# Mutating an antibody Fv against a helix-turn-helix protein

The target was a helix-turn-helix domain-containing protein from Streptosporangiaceae, possibly just one domain of it.

Target sequence: MWREETTVNATLRLRKDELAKHRVRAGLKTEGDLAAAMGADRGTVNRVMRGRAKPSQDFIASLMAALNDDVAFGDIWEVIPADSGESHR

Starting Fv: VH: EVQLVESGGGLVQPGGSLRLSCAASGFTVSDYRMHWVRQAPGKGLEWVASINSKTGSTSYADSVKGRFTISADTSKNTAYLQMNSLRAEDTAVYYCARNGPKSLKVFTQFFLYWGQGTLVTVSS VL: DIQMTQSPSSLSASVGDRVTITCRASQSIVFVLAWYQQKPGKAPKLLIYSADTLQSGVPSRFSGSRSGTDFTLTISSLQPEDFATYYCQQYFSRPYTFGQGTKVEIK

The two are predicted to dock like this:
């Protein structure tokens, strides 16, 4: 999915408020509903939503699939320039 | 084997209405997101609208929002564009397009198949 | 909205020439860009998606590349059937937007 050689100096940040809007429109009222639709562990979804874990490629792919192609990638993901050597916030 | 055939274009006065059809074959319309893309004479391409007929999800370009309605009839494997309150700047060839293959999980909204287009002319 | 700026607007070339068309995105779209070829009176035809993935059936003289927000379509040796207008399109976020096109004409 991602080609790391072609996506240097960038990270992806989830637009949580935008995801919440699109999740509700897709009928996924709770984070548990979202986890079930993704086929993902509920703990993993919780950690990513709280910013305590970076989303994996599998997480990103299953999230987009759970939204049934009803959103474009950039509607809920933003690209942030890579920030090597900075703090972990 | 995949084919998209638009119909319903023609000459219409400003403020008028027109309904375009896109008959699909070689795939099931509800398995993909269907799009309308238009091209004014001598100009470039403009995305207009899209529909996921499985979920009913629609989206529109700002230039047509509130005036155009995209829909689909899955029993006829056909997408539609209802165009109301037409303006001279809506004059264009309207193409129906299908997104990328189901094997892709993300980044799917490039236009793999296109119809031949149908001309809409809005002129007094 | 993400603007796609194509250059040049037109170019003249001879059969056998190497042709390069550039498309710049107004913000990052990662690699989420497609290239289309359009001949007069015809629908666009997909050449490349994901910046550098050649669509099935498209000749290998076509290639795509990315450097940051700059994307390039290259035709390594122009053929008579390649005289057309070329468009880039971002599909990273809605509204999906096209470059204004590059017309490739016979010299």
């Amino acid at each position: 999915m991602w080609r790391e050689e072609t996506t240097v100096n960038a990270t992806l940040r989830l637009r949580k408020d935008e995801l919440a809007k699109h999740r509700v429109r897709a009928g996924l009222k709770t984070e548990g509903d979202l986890a079930a639709a993704m086929g993902a562990d509920r703990g993993t979804v919780n950690r990513v939503m709280r910013g305590r874990a970076k989303p994996s490629q599998d997480f990103i792919a299953s999230l987009m699939a759970a939204l049934n192609d009803d959103v474009a990638f950039g509607d809920i993901w933003e690209v942030i320039p890579a920030d090597s050597g900075e703090s972990h916030r | 084997e995949v084919q998209l055939v638009e119909s319903g274009g023609g000459l219409v006065q400003p403020g008028g209405s027109l309904r375009l059809s896109c008959a699909a074959s070689g795939f099931t319309v509800s398995d993909y997101r269907m799009h309308w893309v238009r091209q004014a004479p001598g100009k470039g391409l403009e995305w207009v609208a899209s529909i996921n007929s499985k979920t009913g999800s629609t989206s529109y370009a700002d230039s047509v929002k509130g005036r155009f309605t995209i829909s689909a009839d899955t029993s006829k494997n056909t997408a539609y564009l209802q165009m109301n309150s037409l303006r001279a700047e809506d004059t264009a060839v309207y193409y129906c397009a299908r997104n990328g293959p189901k094997s892709l999980k993300v980044f799917t909204q490039f236009f793999l198949y296109w119809g031949q287009g149908t001309l809409v002319t809005v002129s007094s | 909205d993400i603007q796609m700026t194509q250059s040049p607007s037109s170019l003249s070339a001879s059969v056998g020439d190497r042709v390069t068309i550039t498309c710049r995105a107004s913000q990052s779209i990662v690699f989420v860009l497609a290239w289309y070829q359009q001949k007069p009176g015809k629908a666009p035809k997909l050449l490349i998606y994901s910046a550098d993935t050649l669509q099935s059936g498209v000749p290998s003289r076509f290639s795509g590349s990315r450097s940051g927000t700059d994307f390039t379509l290259t035709i390594s040796s122009l053929q008579p059937e390649d005289f057309a207008t070329y468009y880039c399109q971002q599909y990273f976020s809605r509204p999906y937007t096209f470059g204004q096109g590059t017309k490739v004409e016979i010299k």

The site centred on an acidic loop containing Asp69 and Asp70, flanked by hydrophobic surface from Trp2, Met64, Phe73 and Val79. VH addressed the acidic loop, while CDR-H3 and VL shared the hydrophobic surface.

Numbering runs sequentially along each chain. Binder residues are marked VH or VL, and unmarked ones belong to the target. Every structure and outcome here came from prediction, with nothing measured at the bench.

## Trial 1: VL Ser28→Arg

VL Ser28, in CDR-L1, only grazed Val79. With arginine there, the design ranked lower than the starting Fv. It could not be docked reliably, perhaps because a long, charged side chain suited this hydrophobic edge poorly.

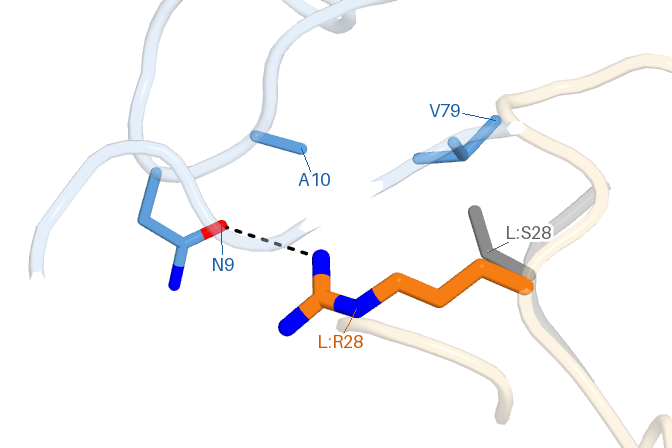
VL Ser28→Arg near Asn9, Ala10 and Val79, with the old side chain gray, the new one orange and target residues blue. These views use one predicted model apiece and draw its polar contacts as dashes; the description keeps to bonds found in a majority of the models.

## Trial 2: VL Phe92→Leu

In CDR-L3, VL Phe92 lay against Phe73, Gly74 and Val79, its backbone hydrogen-bonded to those of Phe73 and Gly74. The modelled interaction got weaker with leucine, and no dependable pose emerged. A smaller, branched side chain probably could not cover the same surface.

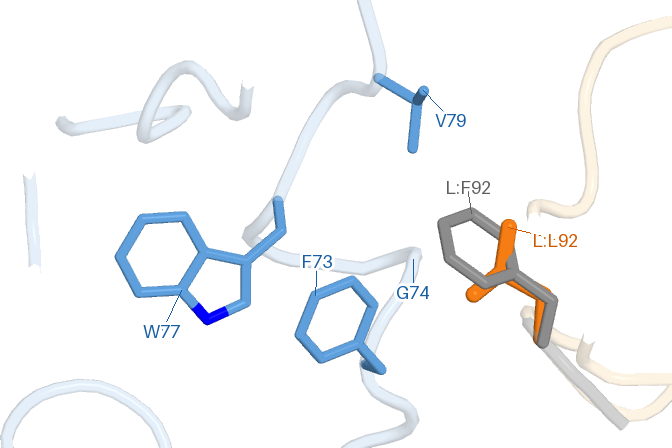
VL Phe92→Leu beside Phe73, Gly74, Trp77 and Val79.

## Trial 3: VH Thr55→Asn

VH Thr55, in CDR-H2, touched Asn68 and Asp70 and hydrogen-bonded to the latter. The asparagine variant ranked lower, its placement uncertain. An amide can also donate hydrogen bonds, so threonine's particular reach and shape may have mattered.

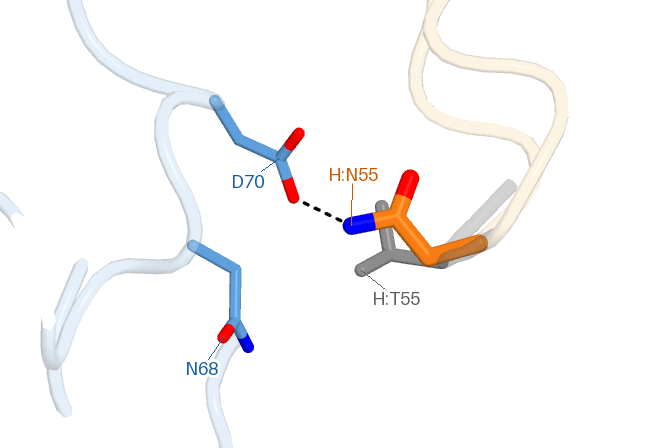
VH Thr55→Asn with Asn68 and Asp70.

## Trial 4: VL Phe92→Met

Methionine replaced the VL Phe92 ring that covered Phe73, Gly74 and Val79. This design also fell below the start and lacked a trustworthy pose. Both aliphatic substitutes had lost ground, suggesting a preference for a flat aromatic face.

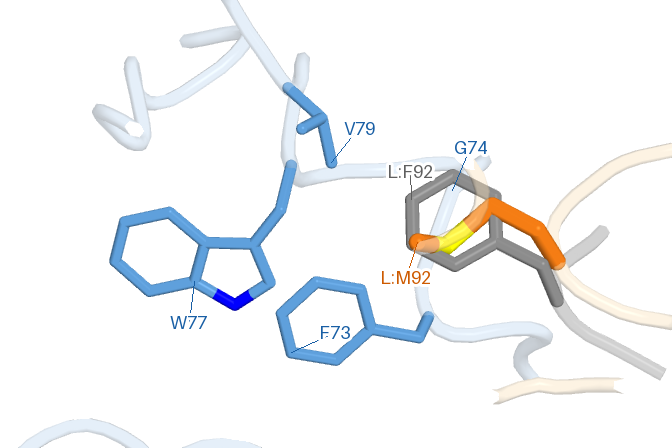
VL Phe92→Met beside Phe73, Gly74, Trp77 and Val79.

## Trial 5: VH Val106→Ile

VH Val106, in CDR-H3, rested on the helical residue Met64. Isoleucine, one carbon larger, weakened the modelled interaction. Crowding was possible, but without a reliable structure the cause stayed open.

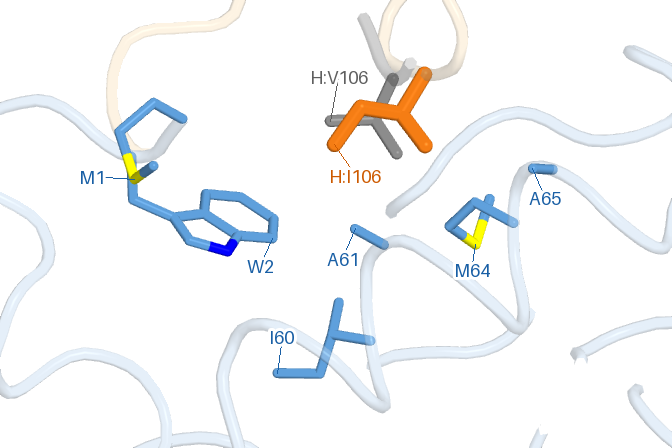
VH Val106→Ile near Trp2, Ala61, Met64 and Ala65.

## Trial 6: VL Asp52→Glu

VL Asp52, in CDR-L2, formed a salt bridge with Arg3. Glutamate kept the charge on a longer arm, and the design ranked lower. Its binding mode was unresolved, though the extra length may have misplaced the carboxylate.

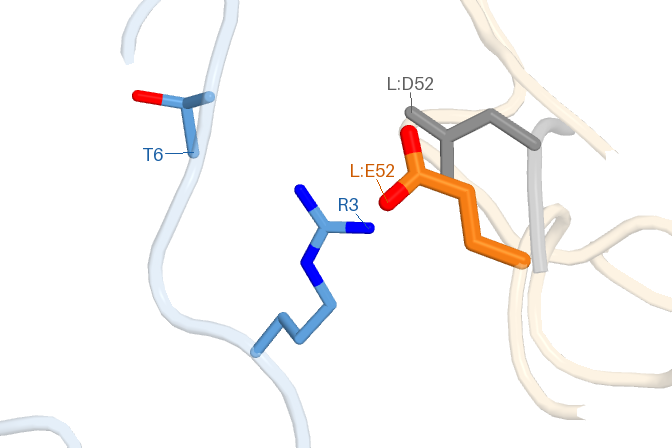
VL Asp52→Glu with Arg3 and Thr6.

## Trial 7: VH Thr55→Arg and VL Phe31→Tyr

VH Thr55 contacted Asn68 and hydrogen-bonded to Asp70, while VL Phe31, in CDR-L1, leaned on Trp2 and Arg3. Together, the mutations gave a weaker modelled interaction and no convincing pose. Arginine's bulk or tyrosine's hydroxyl could have been responsible; the trial could not separate them.

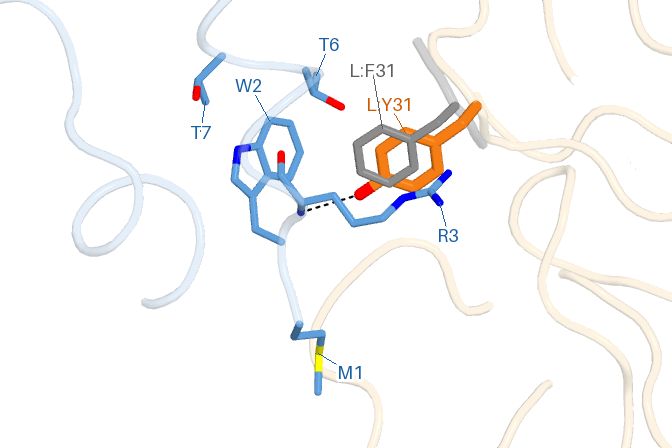
VL Phe31→Tyr near Trp2, Arg3 and Thr6.

## Trial 8: VL Val32→Leu

VL Val32, in CDR-L1, had no consistent contact with the target. The leucine variant ranked higher and became the current lead.

VL Leu32 reached Phe73, probably filling a hydrophobic gap that valine was too short to span. Elsewhere, VH Arg33 met Asp69 and VH Val106 met Ala65, while the CDR-H2 contacts with Asn68 and the hydrogen bond from VH Gln109 to Asp69 disappeared.

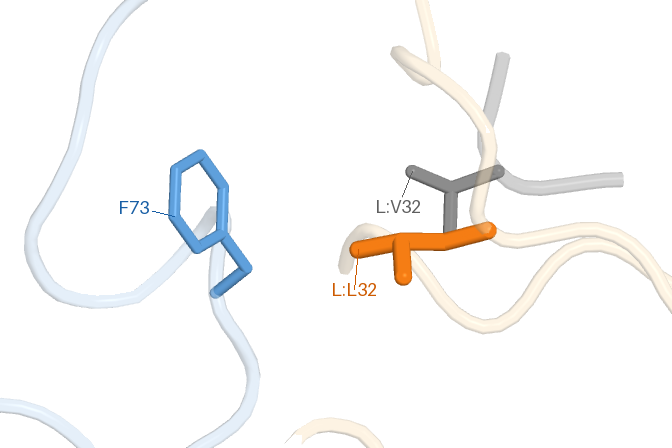
VL Val32→Leu beside Phe73.

## Trial 9: VH Pro101→Glu

VH Pro101 sat in CDR-H3 without steadily touching the target. With glutamate, the design ranked far below the current lead and could not be placed with confidence. Proline may have been holding the loop's shape, and added negative charge may have suited the acidic site poorly.

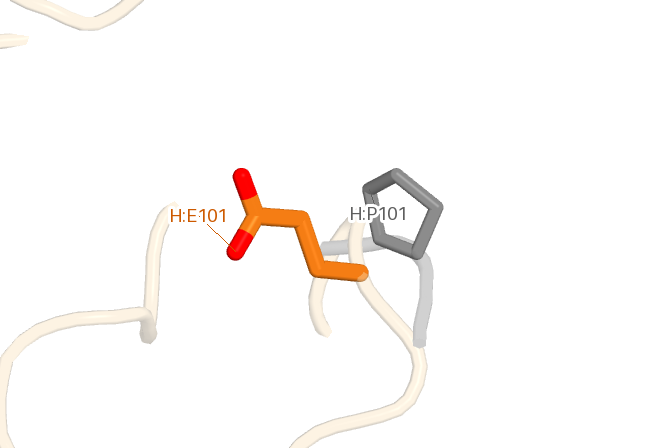
VH Pro101→Glu, laid onto the earlier design's pose, with no target residue close enough to draw.

## Trial 10: VH Ser57→Ile

By this stage, VH Ser57 in CDR-H2 merely brushed Asp70. Isoleucine strengthened the modelled interaction and was carried forward.

VH Ile57 fitted against both Asp70 and the helical Arg25, although VH Arg33 lost its contact with Asp69. Charged side chains have hydrocarbon stems, and covering these plausibly explained the gain.

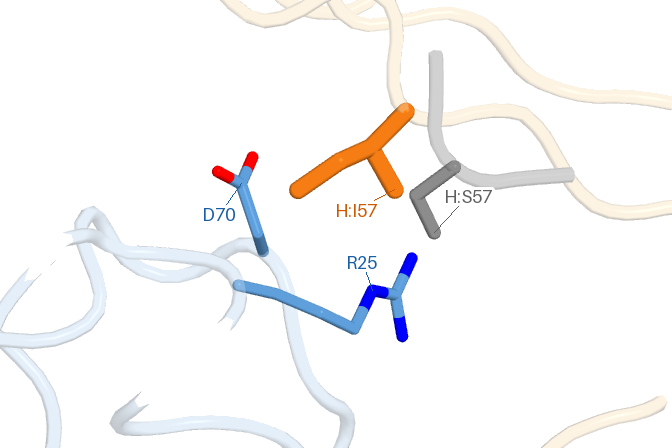
VH Ser57→Ile with Arg25 and Asp70.

## Trial 11: VH Leu104→Pro and VL Ser50→Ala

Neither VH Leu104 in CDR-H3 nor VL Ser50 in CDR-L2 made a persistent target contact in the current lead. The double mutant ranked far higher and took its place.

The pose shifted. VH Pro104 skimmed Asp58, Ala61, Ser62 and Ala65, while VL Ala50 still had no steady partner. VH Phe107 gained Ala72 and VH Arg33 regained Asp69; VH Val106 left Met64 and Ala65, and VH Thr108 lost its hydrogen bond to Asp69. Proline may have stiffened CDR-H3 in a favorable shape, but neither mutation was tested alone.

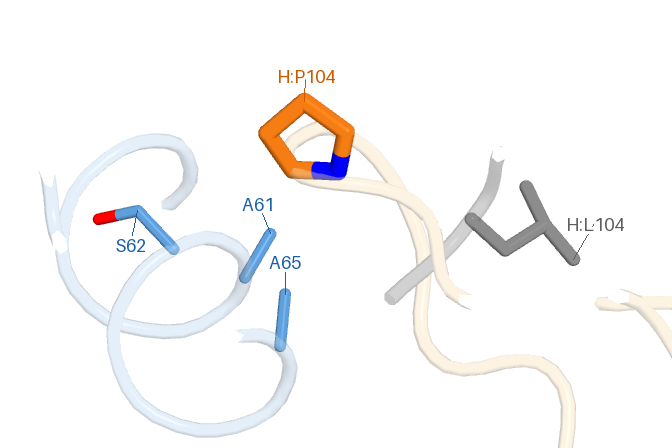
VH Leu104→Pro near Ala61, Ser62 and Ala65, with the old binder laid onto the new pose.

## Trial 12: VH Lys102→Gly

VH Lys102, in CDR-H3, lay against Asp69. Removing its side chain lowered the ranking.

Glycine made no steady contact and the pose moved. VH Phe107 lost Met64 and Ala72, and VL Tyr96 lost Ala72, despite new packing by VH Pro104 and VH Arg33. A looser loop and the missing positive charge could both have contributed.

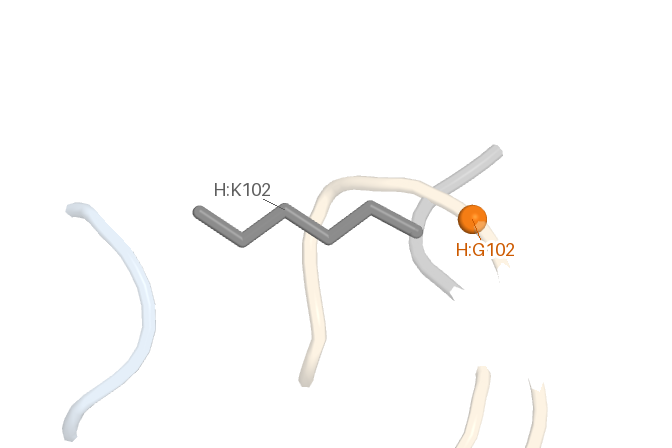
VH Lys102→Gly, with the old binder laid onto the new pose and no target residue close enough to draw.

## Trial 13: VH Arg33→Pro

VH Arg33, in CDR-H1, touched Asp69 and formed a salt bridge with Asp70. The modelled interaction became much weaker with proline.

VH Pro33 still met Asp69, but the salt bridge was gone. VL Tyr96 also left Ala72, while VH Lys105 picked up Met1. Losing the charge partner for Asp70 was the likeliest cause, possibly compounded by backbone strain.

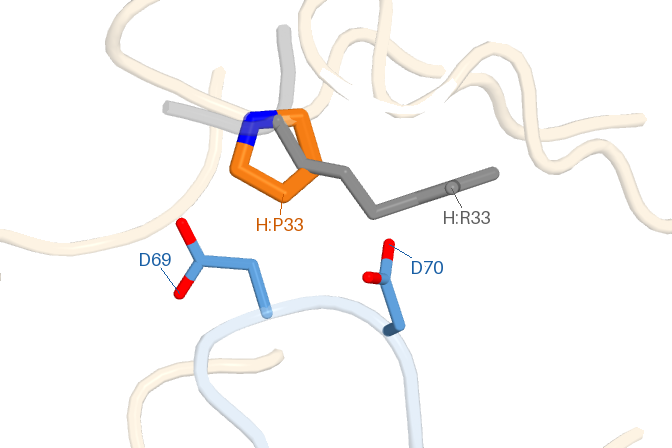
VH Arg33→Pro with Asp69 and Asp70.

## Trial 14: VH Thr55→Ile

In the current lead, VH Thr55 touched and hydrogen-bonded to Asp70. Isoleucine, similarly branched but lacking the hydroxyl, ranked far lower.

It contacted Asn68 and Asp70 without that bond. The pose shifted, VH Asn52 switched its hydrogen bond from Asp70 to Asp69, and VH Phe107 and VL Tyr96 both left Ala72. Alongside the asparagine result, this suggested a need for a compact, precisely placed donor.

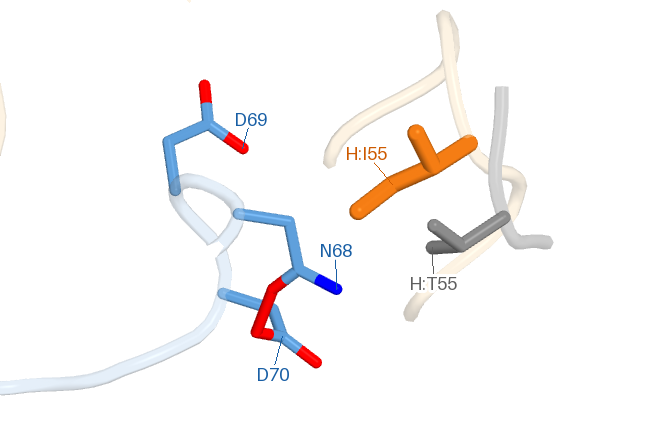
VH Thr55→Ile with Asn68, Asp69 and Asp70.

## Trial 15: VH Ile57→Leu

VH Ile57 spanned Arg25 and Asp70. Its isomer leucine gave a weaker modelled interaction.

VH Leu57 kept Asp70 but missed Arg25, and new contacts between VH Lys102 and Ala65 did not compensate. Serine had also missed Arg25, so isoleucine's advantage probably lay in a shape that reached it.

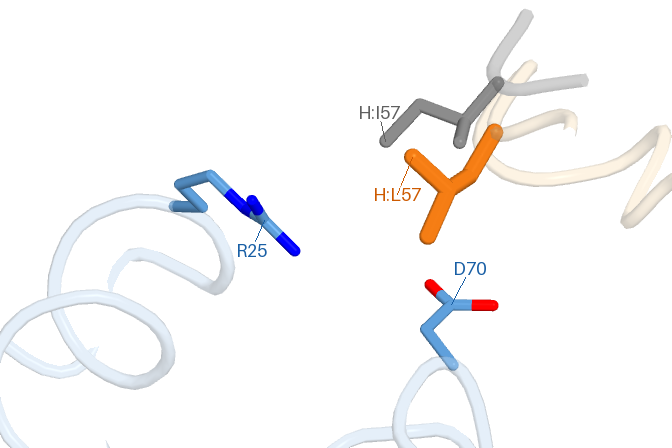
VH Ile57→Leu with Arg25 and Asp70.

## Trial 16: VH Tyr32→Pro

VH Tyr32, in CDR-H1, made only glancing contact with Asp69. The proline variant ranked lower.

VH Pro32 had no regular target contact, and VH Phe107 lost Ala72. Proline may have distorted the backbone beside VH Arg33, though the contacts did not establish this.

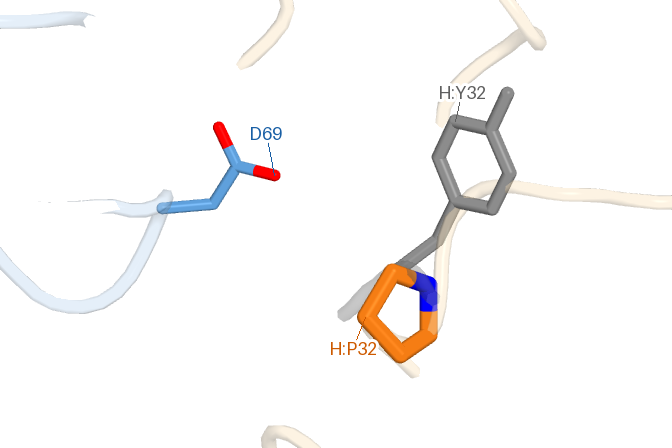
VH Tyr32→Pro near Asp69.

## The final design

The best design came from trial 11 and carried VH Ser57→Ile, VH Leu104→Pro, VL Val32→Leu and VL Ser50→Ala. It ranked far above the start, with a moderately confident predicted interface.

Final Fv: VH: EVQLVESGGGLVQPGGSLRLSCAASGFTVSDYRMHWVRQAPGKGLEWVASINSKTGITSYADSVKGRFTISADTSKNTAYLQMNSLRAEDTAVYYCARNGPKSPKVFTQFFLYWGQGTLVTVSS VL: DIQMTQSPSSLSASVGDRVTITCRASQSIVFLLAWYQQKPGKAPKLLIYAADTLQSGVPSRFSGSRSGTDFTLTISSLQPEDFATYYCQQYFSRPYTFGQGTKVEIK

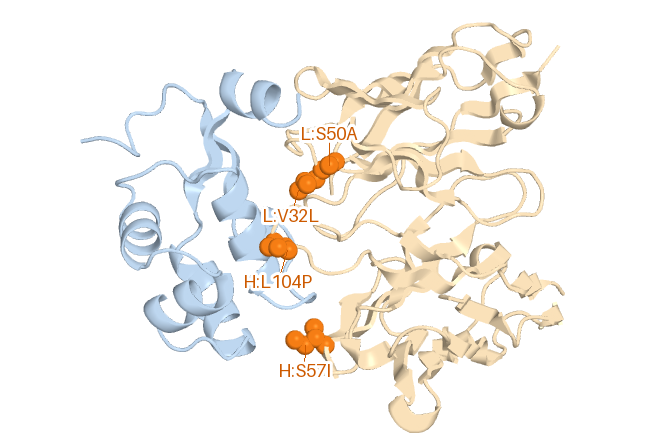
The final complex, with the target pale blue, the binder pale orange and side chains that differ from the start as orange spheres.

## What this target wants from a binder

At the acidic loop, the predictions favored positive charge and well-placed donors. Asp70 paired with VH Arg33 and accepted hydrogen bonds from VH Asn52 and VH Thr55. VH Lys102 lay against Asp69, and VH Gln109 and VL Arg94 bonded to the loop's backbone. Alongside, branched VH Ile57 reached Arg25.

On the hydrophobic surface, they favored aromatic and aliphatic cover. VL Phe92, VL Leu32 and VH Phe107 converged on Phe73, VL Phe31 covered Trp2, and VL Tyr96 joined VH Phe107 on Ala72. Proline suited VH 101, and VH Pro104 was favored as a pair with VL Ala50.

The predictions argued against proline at VH 32 or 33, glutamate at VH 101, glycine at VH 102, arginine at VL 28, and replacing VH Thr55 or VL Phe92. Even conservative swaps at VH 57, VH 106 and VL 52 ranked lower, suggesting that shape mattered as well as chemical class.